The target is the pentatricopeptide repeat-containing protein At1g12620-like from Euphorbiaceae, possibly a single domain of it.

Target sequence: MACANKGNLDEALTLFKAMEKSRLKVNCVSYNILINGMCRAGRLTDAKELFSRLFEKGLQPDVYTYSIIIKGLCNEGLLDEAYKVFRGMEECGCLPNGCCYNVIIQGFLRHKDIPEATLLIDEMVDKGFSADATTFELGL

The binder is a 116-residue nanobody, starting as: EVKLVESGGGLVQPGGSLRLSCAASGSIDGLSVMGWYRQTPGKQRDLVADITRLGITRYGDSVKGRFTISRDNTKNTVYLQMNSLKPEDTAVYYCYGIDVALTQYWGQGTQVTVSS

The target site is helical, mixing charged residues (Asp80, Lys84, Arg87, Glu91) with nonpolar ones (Phe51, Phe55, Val85). All structures and binding outcomes here are computed, not measured. Each design is compared with its parent, the best design so far. Mutations are always in the nanobody, whose binding loops are CDR1, CDR2 and CDR3.

Would L54S, in CDR2, hurt how the nanobody sticks to the target?

Prediction: No, it should actually help, and it is kept. Leu54 only grazes target Glu90 and Glu91, and Ser54 makes no steady contact, while framework Tyr37 gains packing against target Asp80 and Lys84. Removing a greasy side chain from beside two acids may be the benefit.

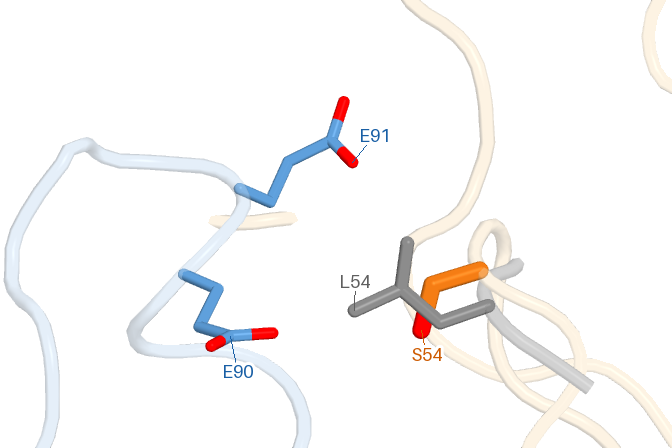
L54S beside target Glu90 and Glu91, with the old side chain gray, the new one orange and target residues blue. Dashes in these pictures mark polar contacts in a single prediction; the text counts only contacts that most of the models share.

Does Y96V, in CDR3, help or harm binding?

Prediction: Neither, really, so the parent stays. Val96 still packs against target Lys84 but cannot make tyrosine's hydrogen bond to it, suggesting that this bond is dispensable.

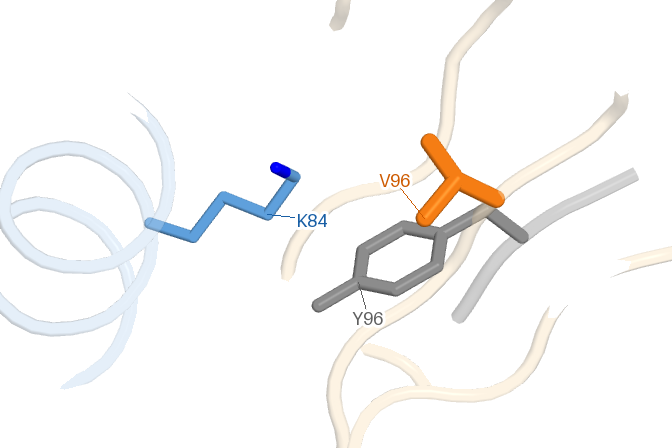
Y96V beside target Lys84.

Is I98F, in CDR3, worth making?

Prediction: Probably, yes. A gain in binding is expected, and Phe98 carries forward. Ile98 rests against target Lys84, whereas the larger ring also reaches Val85, plausibly burying more nonpolar surface.

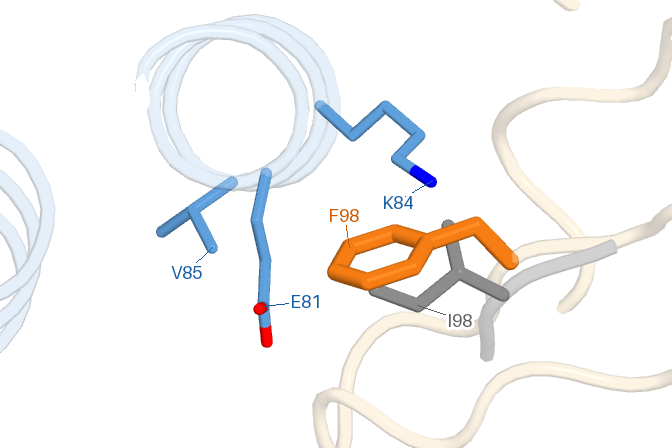
I98F with target Glu81, Lys84 and Val85.

True or false: S32V+V33L+S54R would outperform the parent.

Prediction: True, and all three are kept. In CDR1, Val32 adds target Gly88 to an existing Glu91 contact, and Leu33 packs against target Lys84 and Arg87, which valine only brushed. Ser54, hydrogen-bonded to target Glu91 in this comparison, gives way to an arginine that forms salt bridges with both Glu90 and Glu91. Fuller packing and charge pairing may both contribute.

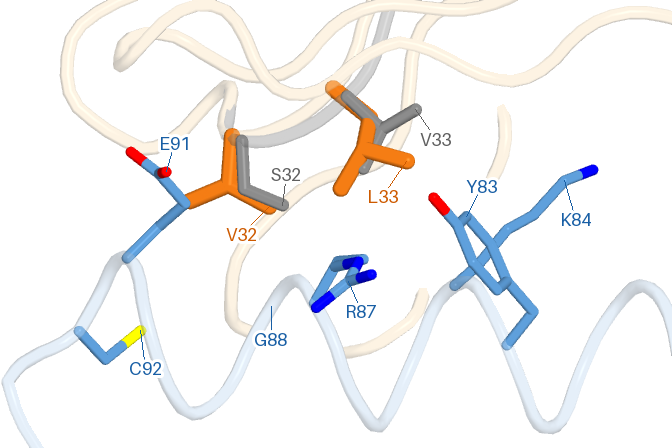
S32V+V33L with target Lys84, Arg87, Gly88 and Glu91.

Would I28A+I56V+D99E+V100I weaken binding?

Prediction: No, it should strengthen it, and this design becomes the parent. In CDR3, Val100 touches target Phe55 and Cys92, while Ile100 also reaches Tyr66, Val85 and Gly88. Neighboring binder Ala101 gains a backbone hydrogen bond to target Ser52. Positions 28 and 99 make no lasting contact, and position 56 stays against target Arg87. Better filling of a nonpolar pocket is the likeliest explanation, though no mutation is isolated.

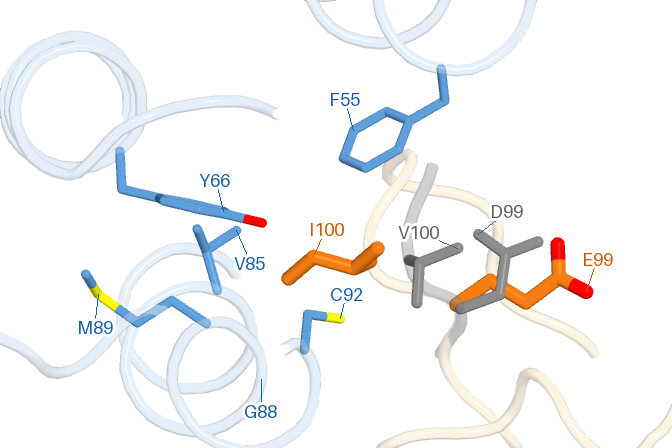
V100I+D99E with target Phe55, Tyr66, Val85, Gly88 and Cys92.

Does V32I+R54Y+I100V help or harm?

Prediction: It harms binding greatly, and the parent stays. Ile32 keeps valine's contacts, but Tyr54 loses the salt bridge to target Glu90, and Val100 retains only target Cys92 in the pocket. Losing charge pairing and packing together could explain the large drop.

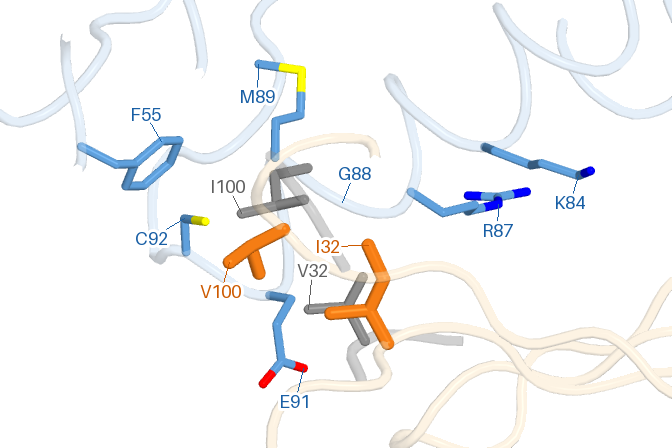
I100V+V32I with target Phe55, Gly88, Glu91 and Cys92.

Consider L33I+R58W+I100Y. Is it worth it?

Prediction: Probably not; binding is expected to fall steeply, so none is kept. Ile33 adds a contact with target Gly88, but Trp58, in CDR2, gives up arginine's salt bridge to target Asp80 and its packing against Tyr83. Tyr100 holds only target Phe55, perhaps because its ring is too bulky for the pocket.

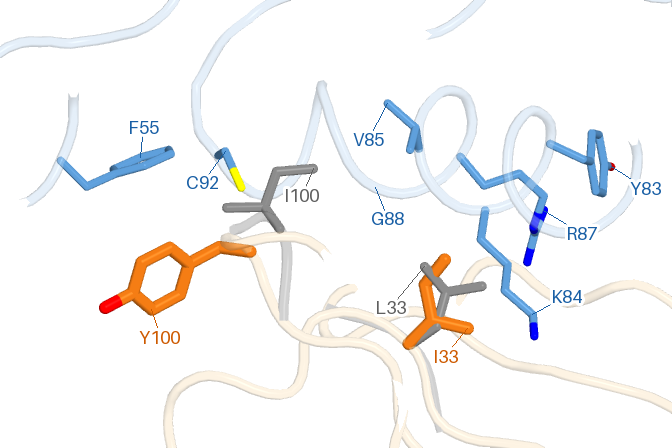
I100Y+L33I with target Phe55, Lys84, Arg87 and Gly88.

True or false: I100V+L102F would bind better than the parent.

Prediction: False, it should underperform, and it is set aside. In CDR3, Phe102 keeps leucine's contacts with target Lys48 and Phe51 and adds Ile69, Leu73 and Val85, while Val100 loses target Tyr66. Either mutation could be responsible, and touching more residues need not mean fitting better.

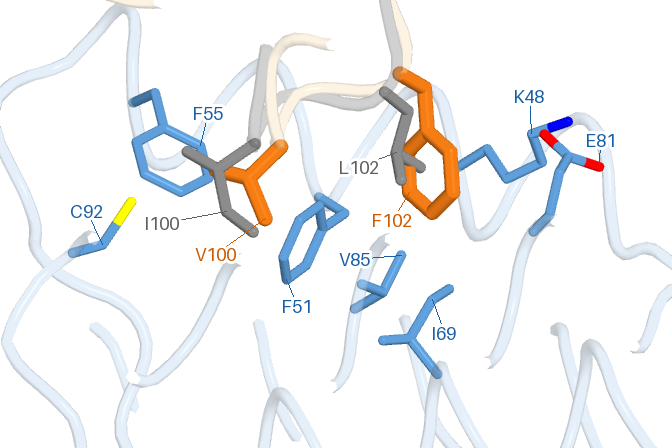
I100V+L102F with target Lys48, Phe51, Phe55, Ile69 and Val85.

Would Y96N+Q104Y, both in CDR3, hurt binding?

Prediction: No, it should help, and both carry forward. Asn96 largely withdraws from target Lys84, while Tyr104 replaces glutamine's hydrogen bond to that lysine with packing against it and target Glu81. Binder Asp50 gains a salt bridge to the same lysine, though it also sits near the like-charged target Asp80. The gain may come from this rearrangement as a whole.

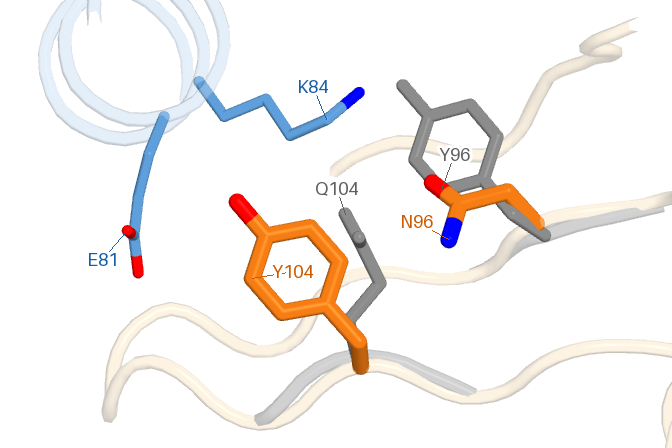
Y96N+Q104Y with target Glu81 and Lys84.

Put plainly, does R53Q+I100T help or harm?

Prediction: It harms, so the parent stands. In CDR2, Gln53 preserves the backbone hydrogen bond to target Glu91. Thr100 keeps target Gly88 and Cys92 but loses Phe55, Tyr66 and Val85, which suggests that a smaller, polar side chain suits the pocket poorly.

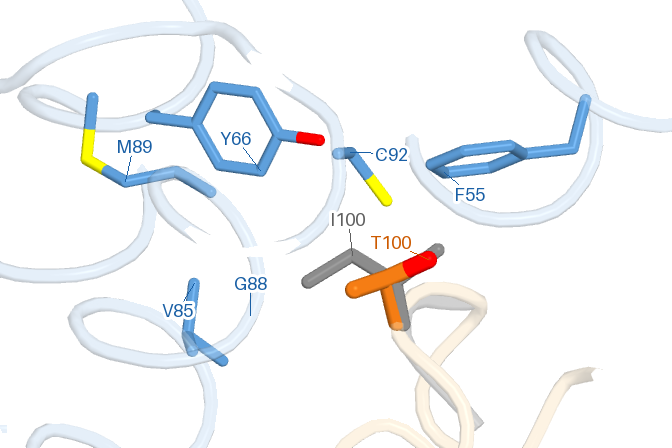
I100T with target Phe55, Tyr66, Val85, Gly88 and Cys92.

Is D50E+R53K+R58N+F98N worth trying?

Prediction: Probably not; a large loss of binding is expected, and it is dropped. The nanobody cannot be placed reliably on the target, so its new contacts are unknown. In the parent, Asp50 pairs with target Lys84, Arg53 bonds to target Glu91, Arg58 pairs with target Asp80, and Phe98 covers target Lys84 and Val85. Disturbing these together may remove too much support.

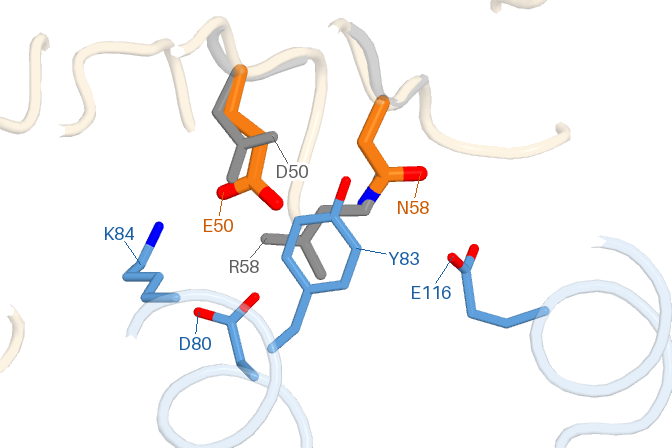
R58N+D50E laid onto the parent's pose, with target Asp80, Tyr83, Lys84 and Glu116.

True or false: R54K would outperform the parent.

Prediction: False, the two should roughly tie, and Arg54 stays. Lys54 keeps the packing and backbone hydrogen bond with target Glu91 but loses the Glu90 salt bridge. A positive charge near these acids may be enough.

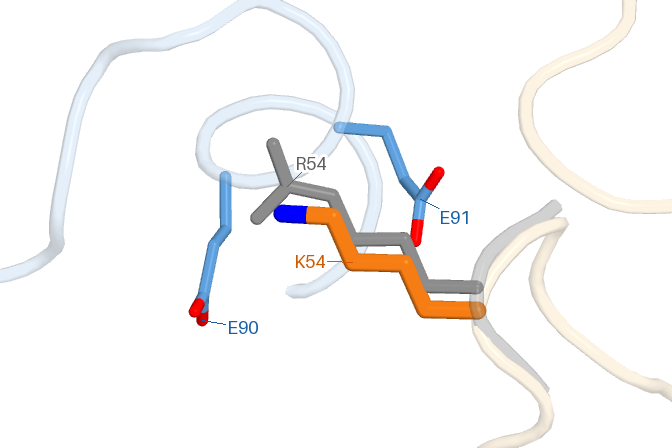
R54K with target Glu90 and Glu91.

Would R58K loosen the nanobody's hold?

Prediction: No, it likely has no real effect, and Arg58 remains. Lys58 still lies against target Tyr83 but switches its salt bridge from target Asp80 to Glu116. One acidic partner appears to substitute for the other.

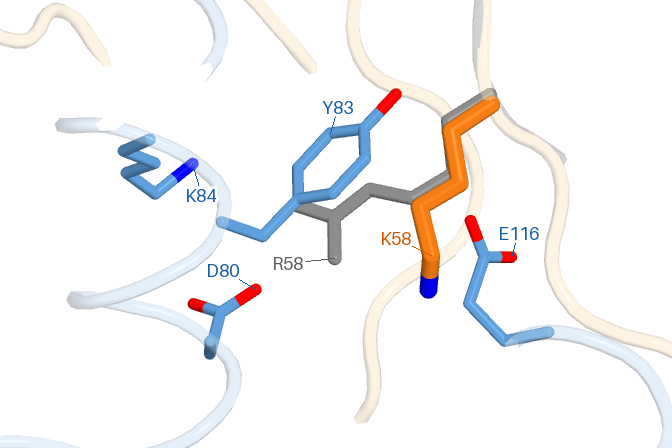
R58K with target Asp80, Tyr83, Lys84 and Glu116.

Does R53K+R58K+Y104H help or harm?

Prediction: Neither, so the parent is unchanged. Lys53 loses the backbone hydrogen bond to target Glu91, and Lys58 again pairs with target Glu116. His104 stays against target Lys84 and trades packing for a hydrogen bond at Glu81. These exchanges seem either minor or mutually offsetting.

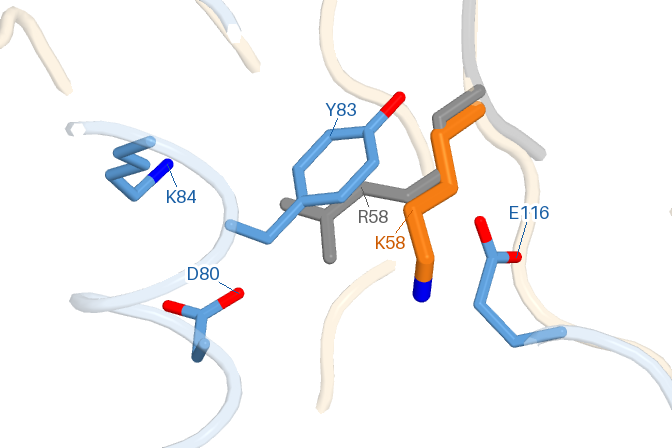
R58K in this combination, with target Asp80, Tyr83, Lys84 and Glu116.

What about I100G: is it worthwhile?

Prediction: Probably not; binding is expected to fall, so Ile100 stays. Lacking a side chain, Gly100 only skims target Phe51, Phe55 and Cys92, and isoleucine's packing disappears. This lone mutation is the clearest sign that filling the pocket matters.

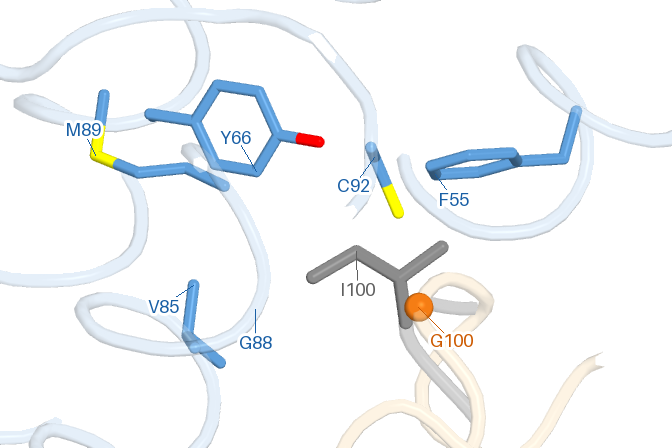
I100G with target Phe55, Tyr66, Val85, Gly88 and Cys92.

True or false: V32T+L33I+F98M+I100V would beat the parent.

Prediction: False, it should bind less well, and it is not kept. Thr32 and Met98 retain their predecessors' contacts, but Ile33 loses target Arg87 and Val100 loses target Val85. The salt bridge from binder Asp50 to target Lys84 also goes. Several small losses may add up.

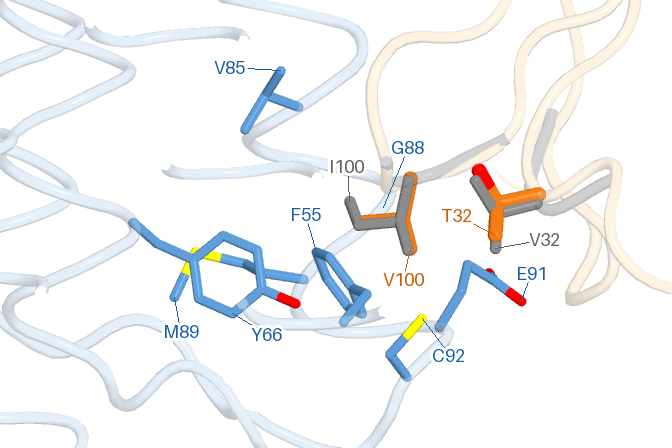
I100V+V32T with target Phe55, Tyr66, Val85, Gly88 and Glu91.

The best design overall is the one completed by Y96N+Q104Y. It carries I28A+S32V+V33L+L54R+I56V+Y96N+I98F+D99E+V100I+Q104Y, has a confidently modelled interface, and is predicted to bind far better than the start.

Final sequence: EVKLVESGGGLVQPGGSLRLSCAASGSADGLVLMGWYRQTPGKQRDLVADITRRGVTRYGDSVKGRFTISRDNTKNTVYLQMNSLKPEDTAVYYCNGFEIALTYYWGQGTQVTVSS

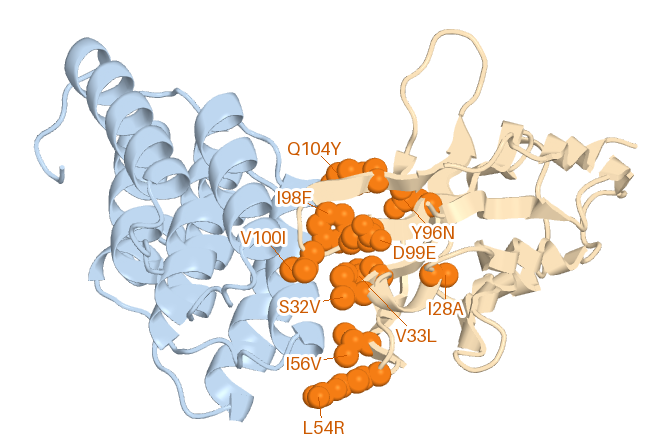
The final complex, with the target pale blue, the binder pale orange and side chains that differ from the start as orange spheres.

Against this target, the predictions favor nonpolar packing flanked by charge pairing. Binder position 100 does best with isoleucine, set among target Phe55, Tyr66, Val85, Gly88 and Cys92. Phe98 supplies an aromatic ring over target Lys84 and Val85. Val32, Leu33 and Tyr104 extend the packing along that helix, although each arrives alongside other mutations. Positions 54 and 58 suit arginine or lysine facing target acids, while binder Tyr37 and Asp50 give target Lys84 polar partners.

The predictions argue against emptying the pocket with glycine at 100. With less certainty, because the mutations come in groups, they also disfavor valine, threonine or tyrosine there, phenylalanine at 102, a nonaromatic residue at 98, and loss of the positive charge at 54 or 58.